Nanobody design against a translation initiation inhibitor

The target is a protein annotated as a translation initiation inhibitor, possibly a single domain of it: MQRFKFLRTAISVSVLGAAAVVANAAGAQSPNGVKAVNPPGAIKTTGTWGVASRGGDFVFVAGMRGIDPKTNTLVGGDEARIRQAFLNMKLIAESEGAGLQDCTRIVVYVTDMFRFRPLVNKVQEELWGKEPYPPRTIVEVHRLNQDDIMEVEGTFYAPVRK

Its site is a mostly helical patch that mixes nonpolar and charged side chains. The binder is a nanobody, numbered sequentially along its chain, and it starts as: EVQLVESGGGLVQPGGSLTLSCAASGFTVGDVISAWYRQAPGKKRELVAGITIDGGIRYMDSVKGRFTISRDNAKNSVYLQMNSLRAEDTAVYYCATFNDGKKQVPGVPDELWGQGTLVTVSS

Co-folded model of the target and the binder:
């Protein structure tokens, strides 16, 4: 509408702004095309966050902890829990057509760098197999939710076909 | 045969000093991350001090300036010099090593712990 909203210049305006209104509220869609990603088998969120989103050719996976997606409870054992966190991320990336080799970045949060960074390294070697590994930031934090030991977020290149 | 053995714990007065020792067997201590942890009754086990393969050192805030971690590759041992001891330092102290995922030491567990040595600081 070349004539912006409602600043009717002088003549009476009878048109409701419906013609100029983008109907985004009815669809709950991002105006610039960000899409929620929530595949079957992903962990279930219990708060104000989603498991992933797509912006163009990239998929952004939320921070994943070692939650068993079938029970939505923490996996026992430090290494097994760390593995599950990465597998939760992998499942979401695969649902959008990306593999682990399409990971452009991860950020890993641990509550004990000495104890858990080696286990993160071990799990990454198991899952990626060999170089190249994704670019990684790993930081030690004071506390994770539920006093957990580790969390990982990742970004994946998953170009939209067609 | 792969093990860590701590020694040097005991009873000491406030303001006193102790040296804890951790002797490694079955692997070279310079090839792993080494650390001292402690656990007081009813509390979580917490990092006291650690030393990386490349010699990076970290201390928990409450012991910084009082405790010193060191590694002696010739004696295959890790030490914790504890000075100016306080009642709140009373705990079982554990030596631990962690195997780096990229440079795995064959036959050494991902994490290895000693049995612990009791340090009691009391008047």
């Amino acid at each position: 509408m070349q004539r912006f909203k409602f600043l009717r210049t002088a003549i009476s305006v009878s048109v409701l702004g419906a013609a100029a209104v983008v109907a985004n509220a009815a669809g709950a869609q991002s105006p610039n095309g960000v899409k929620a990603v929530n595949p079957p088998g992903a962990i279930k969120t219990t708060g104000t966050w989603g498991v992933a989103s797509r912006g163009g050719d990239f998929v952004f996976v939320a921070g994943m902890r070692g939650i068993d997606p079938k029970t939505n409870t923490l996996v026992g054992g430090d290494e097994a829990r760390i593995r599950q966190a990465f597998l939760n991320m992998k499942l979401i990336a695969e649902s959008e057509g990306a593999g682990l080799q399409d990971c452009t970045r991860i950020v890993v949060y641990v509550t004990d760098m000495f104890r858990f960074r080696p286990l993160v390294n071990k799990v990454q070697e198991e899952l990626w197999g060999k170089e190249p590994y994704p670019p990684r930031t790993i930081v030690e934090v004071h506390r994770l939710n539920q006093d957990d030991i580790m969390e990982v977020e990742g970004t994946f290149y998953a170009p939209v076909r067609k | 045969e792969v093990q860590l053995v701590e020694s040097g714990g005991g009873l000491v007065q406030p303001g006193g000093s102790l040296t804890l020792s951790c002797a490694a067997s079955g692997f070279t201590v310079g090839d792993v991350i080494s650390a001292w942890y402690r656990q007081a009754p009813g509390k979580k086990r917490e990092l006291v001090a650690g030393i990386t393969i490349d010699g990076g050192i970290r201390y928990m805030d409450s012991v910084k300036g009082r405790f010193t971690i060191s590694r002696d590759n010739a004696k295959n041992s890790v030490y914790l010099q504890m000075n100016s001891l306080r009642a709140e330092d009373t705990a079982v102290y554990y030596c631990a090593t962690f195997n780096d995922g990229k440079k795995q030491v064959p036959g050494v567990p991902d994490e290895l712990w000693g049995q612990g040595t009791l340090v009691t600081v009391s008047s």

All structures and outcomes here are computed predictions, untested by experiment. Each mutant is built on and compared with the reference, the best design so far.

The first mutant swaps binder arginine 58 to lysine and asparagine 99 to glutamine. The arginine, in CDR2, rests on target Phe114 and forms a salt bridge with Glu140, while the CDR3 asparagine grazes Pro118. Predicted binding is weaker. Both new residues keep these contacts, which leaves the loss unexplained.

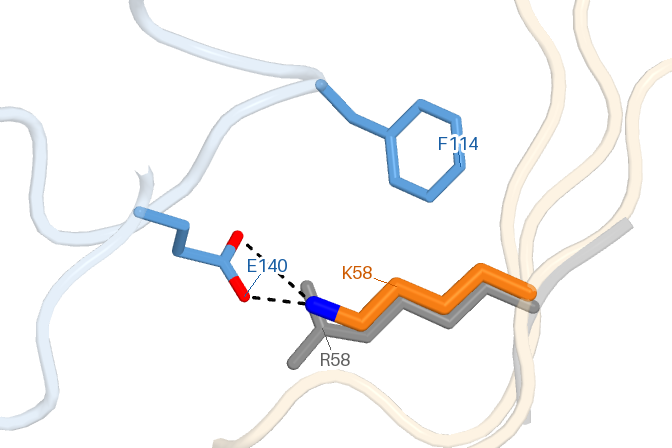
Arginine 58 to lysine beside target Phe114 and Glu140, with the old side chain gray, the new orange and the target blue. Dashes in these pictures mark polar contacts in a single prediction; a bond that most other predictions lack is treated as absent in the text.

In CDR2, glycine 50 goes to tyrosine and threonine 52 to tryptophan. The glycine skims target Phe114 and the threonine lies against it. The result is a large predicted loss. No reliable pose emerges, perhaps because two bulky rings crowd Phe114.

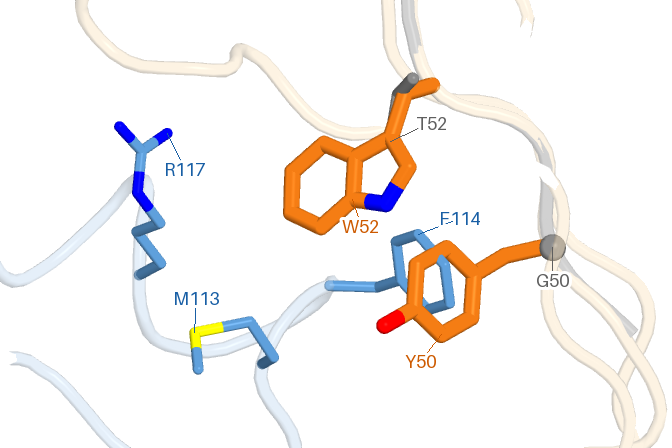
Glycine 50 to tyrosine and threonine 52 to tryptophan, overlaid on the earlier pose near target Phe114.

Aspartate 110 to threonine alters a CDR3 residue that touches target Leu119 and pairs with Lys122, but sits near the like-charged Glu79. The swap is predicted to be beneficial, and this mutant becomes the reference. Binder Thr110 rests on target Pro118 and Leu119, and framework Lys44 gains a salt bridge to target Asp147. Less repulsion and added nonpolar contact probably outweigh the lost charge pair.

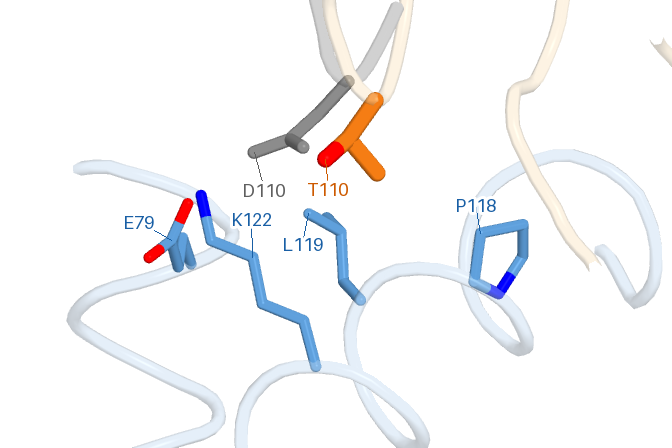
Aspartate 110 to threonine among target Glu79, Pro118, Leu119 and Lys122.

The next mutant combines glycine 50 to aspartate, phenylalanine 98 to alanine, asparagine 99 to leucine and glutamine 104 to leucine. The CDR3 phenylalanine lies against target Phe114 and Arg115, while the others brush Phe114 or Pro118. Predicted binding is far weaker, with no dependable pose. Losing the ring or placing a charge beside Phe114 could be responsible.

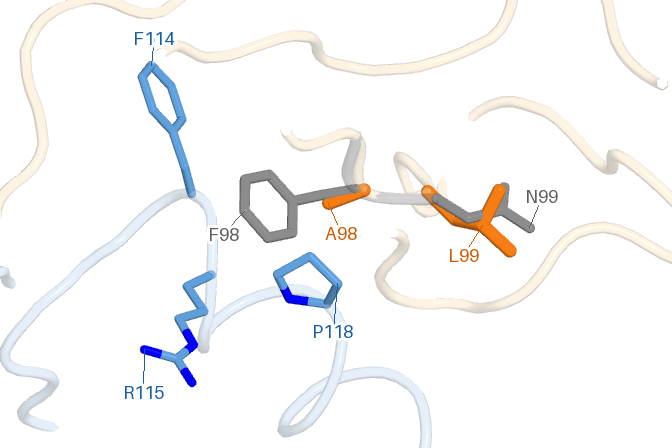
Phenylalanine 98 to alanine and asparagine 99 to leucine, overlaid on the earlier pose near target Phe114, Arg115 and Pro118.

Isoleucine 33 to phenylalanine, in CDR1, comes with aspartate 100 to tryptophan, glutamine 104 to asparagine and threonine 110 to asparagine. The isoleucine touches target Phe114, and the other three meet Pro118 to varying degrees. The aspartate also pairs with target Arg117 and hydrogen-bonds to Asn121. The set is predicted to be strongly deleterious. The binder's placement becomes uncertain, possibly through added bulk and lost polar bonds.

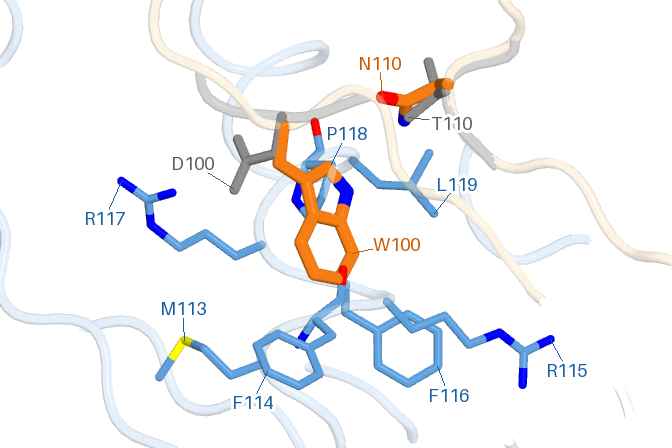
Aspartate 100 to tryptophan and threonine 110 to asparagine, overlaid on the earlier pose along target Met113 to Leu119.

Another mutant takes glycine 50 to serine, threonine 52 to methionine, arginine 58 to histidine and aspartate 100 to tyrosine. The first three border target Phe114, and the last two pair with Glu140 and Arg117, respectively. A large predicted loss follows, without a settled pose. Giving up both charges is a plausible cause.

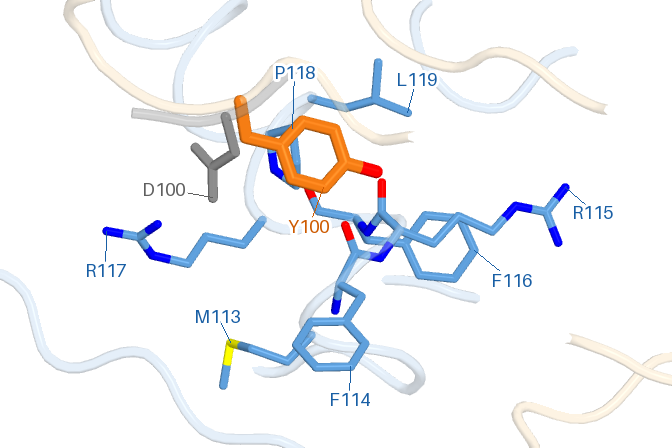
Aspartate 100 to tyrosine, overlaid on the earlier pose along target Met113 to Leu119.

Threonine 52 to tyrosine and arginine 58 to asparagine, both against target Phe114, join asparagine 99 to tyrosine and aspartate 100 to threonine, both beside Pro118. Predicted binding is much weaker. Those contacts persist, but the bonds to target Glu140, Arg117 and Asn121 vanish, and binder Lys44 loses its packing against target Asp147. Nonpolar contact alone seems insufficient.

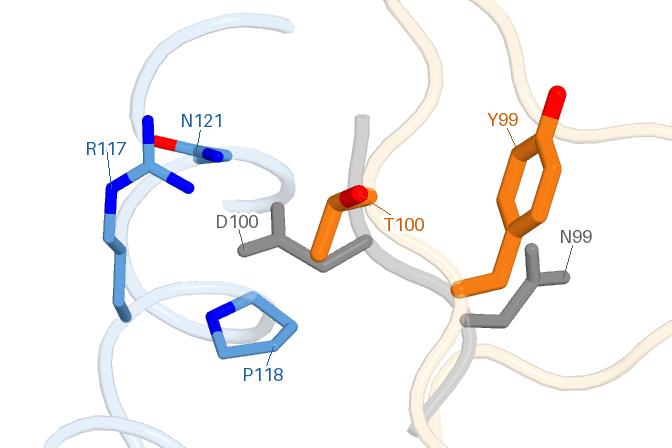
Aspartate 100 to threonine and asparagine 99 to tyrosine near target Arg117, Pro118 and Asn121.

Next come threonine 28 to alanine, isoleucine 57 to threonine, lysine 102 to proline and threonine 110 to aspartate. Only the last position has steady target contacts, with Pro118 and Leu119. The predicted loss is large, and the pose is unreliable. Proline may distort CDR3, and the aspartate may revive repulsion from target Glu79.

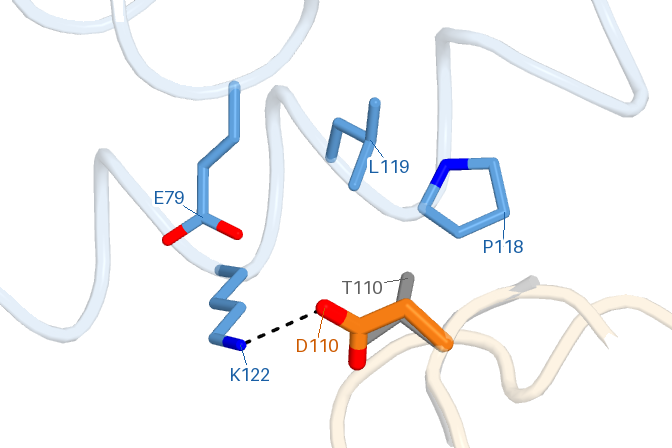
Threonine 110 to aspartate with target Glu79, Pro118, Leu119 and Lys122.

Threonine 110 to aspartate is then paired with glutamine 104 to arginine. The threonine leans on target Pro118 and Leu119, while the glutamine just reaches Pro118. The pair is predicted to be neutral and is not kept. The aspartate again bridges to target Lys122 near Glu79, and the arginine lies along Lys122, perhaps offsetting the aspartate's cost.

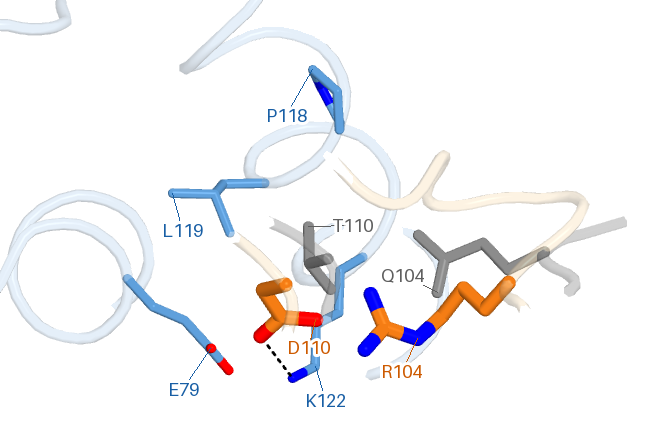
Threonine 110 to aspartate and glutamine 104 to arginine near target Glu79, Pro118 and Lys122.

Also in CDR3, valine 105 goes to arginine and glutamate 111 to serine. The valine has no steady partner, and the glutamate pairs with target Arg115 close to Asp78. This brings a predicted gain and a new reference. The arginine makes no lasting contact, and the serine brushes target Arg115 and Leu119. Binder Phe98 picks up target Pro118, while binder Lys44 loses its packing against target Asp147. Relieved repulsion may explain the gain, though neither swap is tested alone.

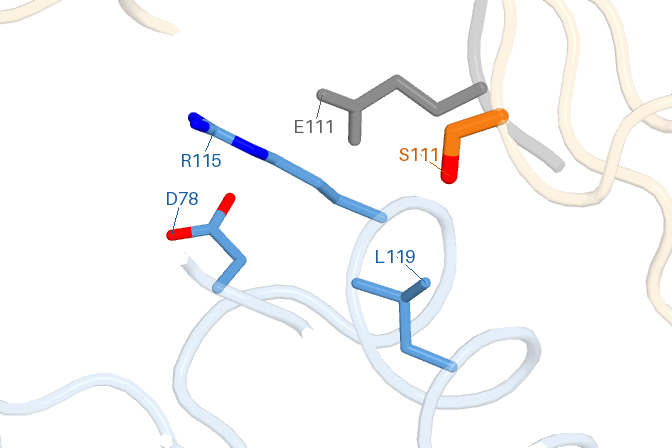
Glutamate 111 to serine beside target Asp78, Arg115 and Leu119.

Glycine 56 to valine, arginine 58 to lysine, lysine 102 to tyrosine and glutamine 104 to lysine arrive together. The arginine engages target Phe114 and Glu140, binder Lys102 grazes target Glu125, and the others lack steady contacts. Predicted binding is stronger, so all four enter the reference. Binder Lys104 forms a salt bridge with target Glu125 and Lys58 keeps the arginine's partners, though binder Phe98 leaves target Pro118. The valine and tyrosine have no steady partners, making the new bridge a likely but unproven contributor.

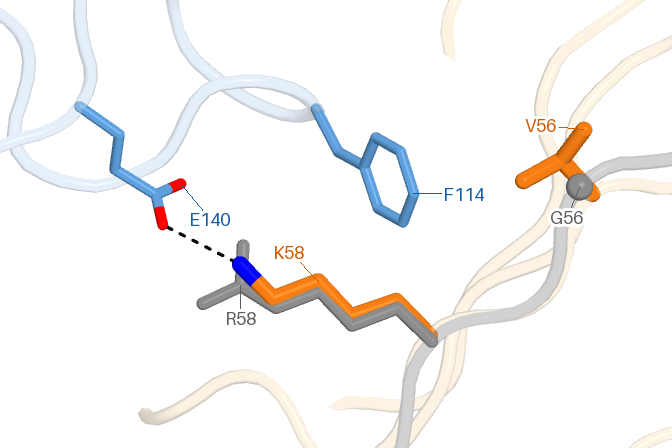
Arginine 58 to lysine and glycine 56 to valine with target Phe114 and Glu140.

Isoleucine 33 to tryptophan and glycine 50 to glutamine alter one firm and one faint contact with target Phe114. They are predicted to be strongly deleterious. Both new side chains meet Phe114, but binder Leu47 and Lys58 lose it, suggesting that bulk displaces existing contacts.

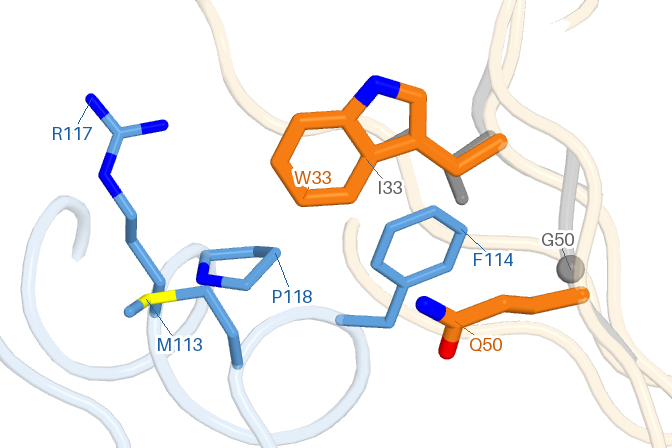
Isoleucine 33 to tryptophan and glycine 50 to glutamine near target Met113, Phe114, Arg117 and Pro118.

A CDR3 mutant swaps phenylalanine 98 to valine, aspartate 100 to tyrosine, lysine 104 to aspartate and threonine 110 to serine. Their target partners include Phe114, Arg117, Glu125 and Leu119, respectively. Predicted binding is far weaker. All four of those contacts go, and binder Thr52 and Lys58 lose their hold too. The binder appears to shift, and new bonds to target Lys122, Glu79 and Asp78 do not compensate.

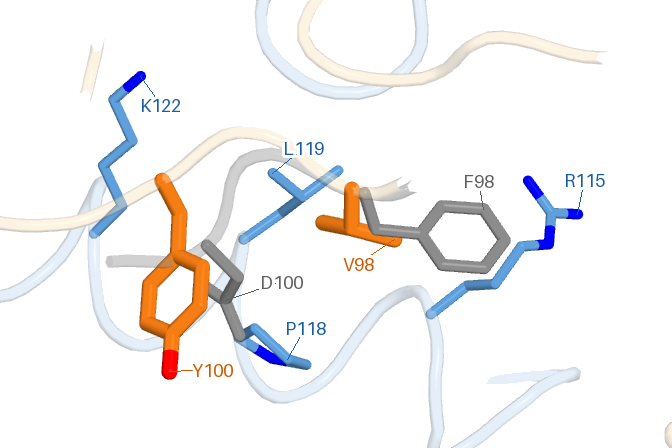
Aspartate 100 to tyrosine and phenylalanine 98 to valine near target Arg115, Pro118 and Leu119, with the old binder overlaid on the new pose.

Aspartate 54 to alanine, at a CDR2 position without steady contacts, accompanies asparagine 99 to glutamine, at the edge of target Pro118. Predicted binding is about unchanged, as are their contacts, and the reference stays.

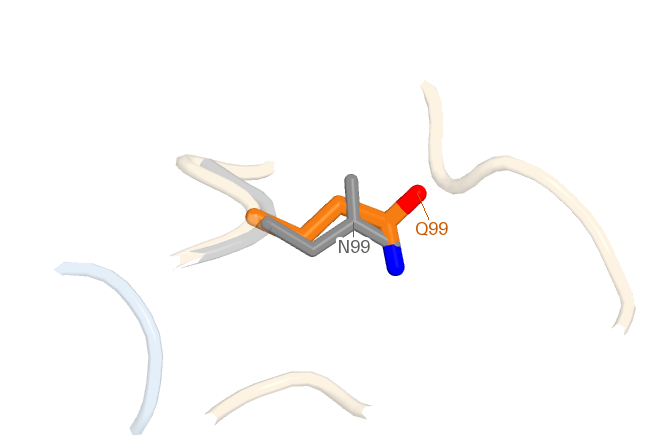
Asparagine 99 to glutamine, with no target residue close enough to draw.

Asparagine 99 to glutamine alone changes that same light contact with target Pro118. It is predicted to be neutral and is not kept. The glutamine remains peripheral, although binder Lys44 gains a hydrogen bond to the backbone of target Asp147.

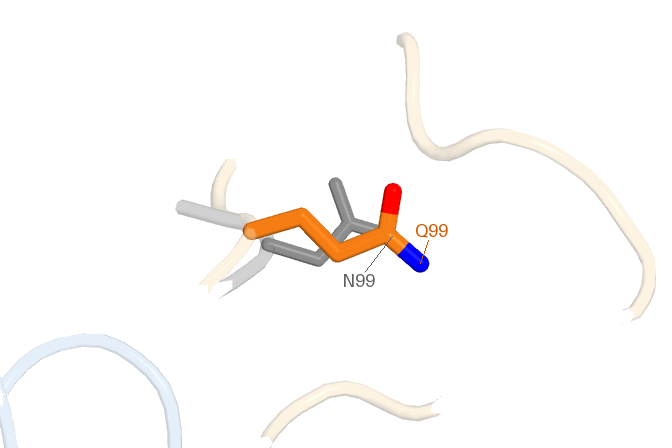
Asparagine 99 to glutamine, with no target residue in range.

Valine 108 to isoleucine enlarges a CDR3 residue with no steady target partner. There is no clear predicted gain or loss, probably because isoleucine finds no partner either, and the valine stays.

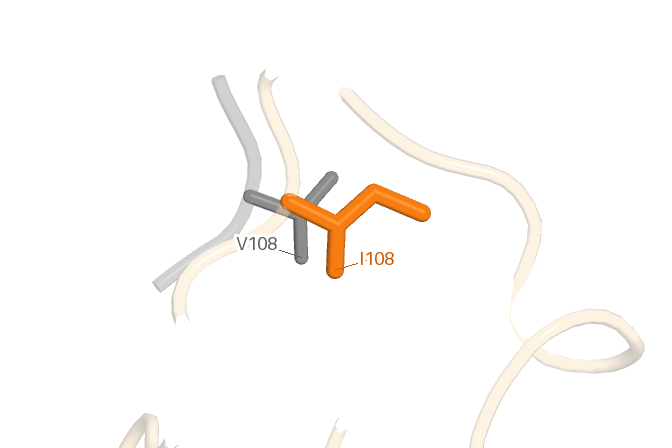
Valine 108 to isoleucine, with no target residue near enough to show.

The best design carries Val56, Lys58, Tyr102, Lys104, Arg105, Thr110 and Ser111. Its interface is confidently modelled, and its predicted binding is far stronger than at the start: EVQLVESGGGLVQPGGSLTLSCAASGFTVGDVISAWYRQAPGKKRELVAGITIDGVIKYMDSVKGRFTISRDNAKNSVYLQMNSLRAEDTAVYYCATFNDGYKKRPGVPTSLWGQGTLVTVSS

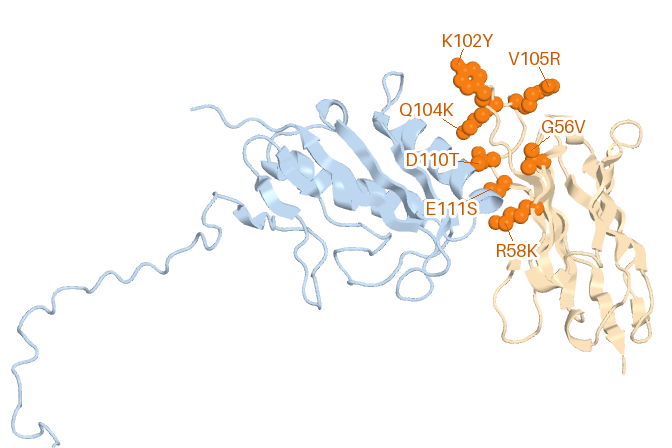
The final complex, with the target pale blue, the binder pale orange and the changed side chains as orange spheres.

The predictions favor a binder that surrounds target Phe114 with Ile33, Leu47, Thr52, Lys58 and an aromatic Phe98. Around that core they favor matched charges: a positive residue at 58 for target Glu140, aspartate at 100 for Arg117 and its neighbor Asn121, and probably lysine at 104 for Glu125. Framework Tyr37, Lys44 and Trp113 add contacts with target Asp112, Asp147 and Arg115, respectively.

Small, uncharged side chains are generally favored at binder positions 110 and 111, near target Glu79 and Asp78, although aspartate at 110 is tolerated alongside arginine at 104. The predictions disfavor enlarging binder positions 33, 50 and 52 or replacing Phe98 or Asp100, though all of that evidence comes from mutants with several swaps.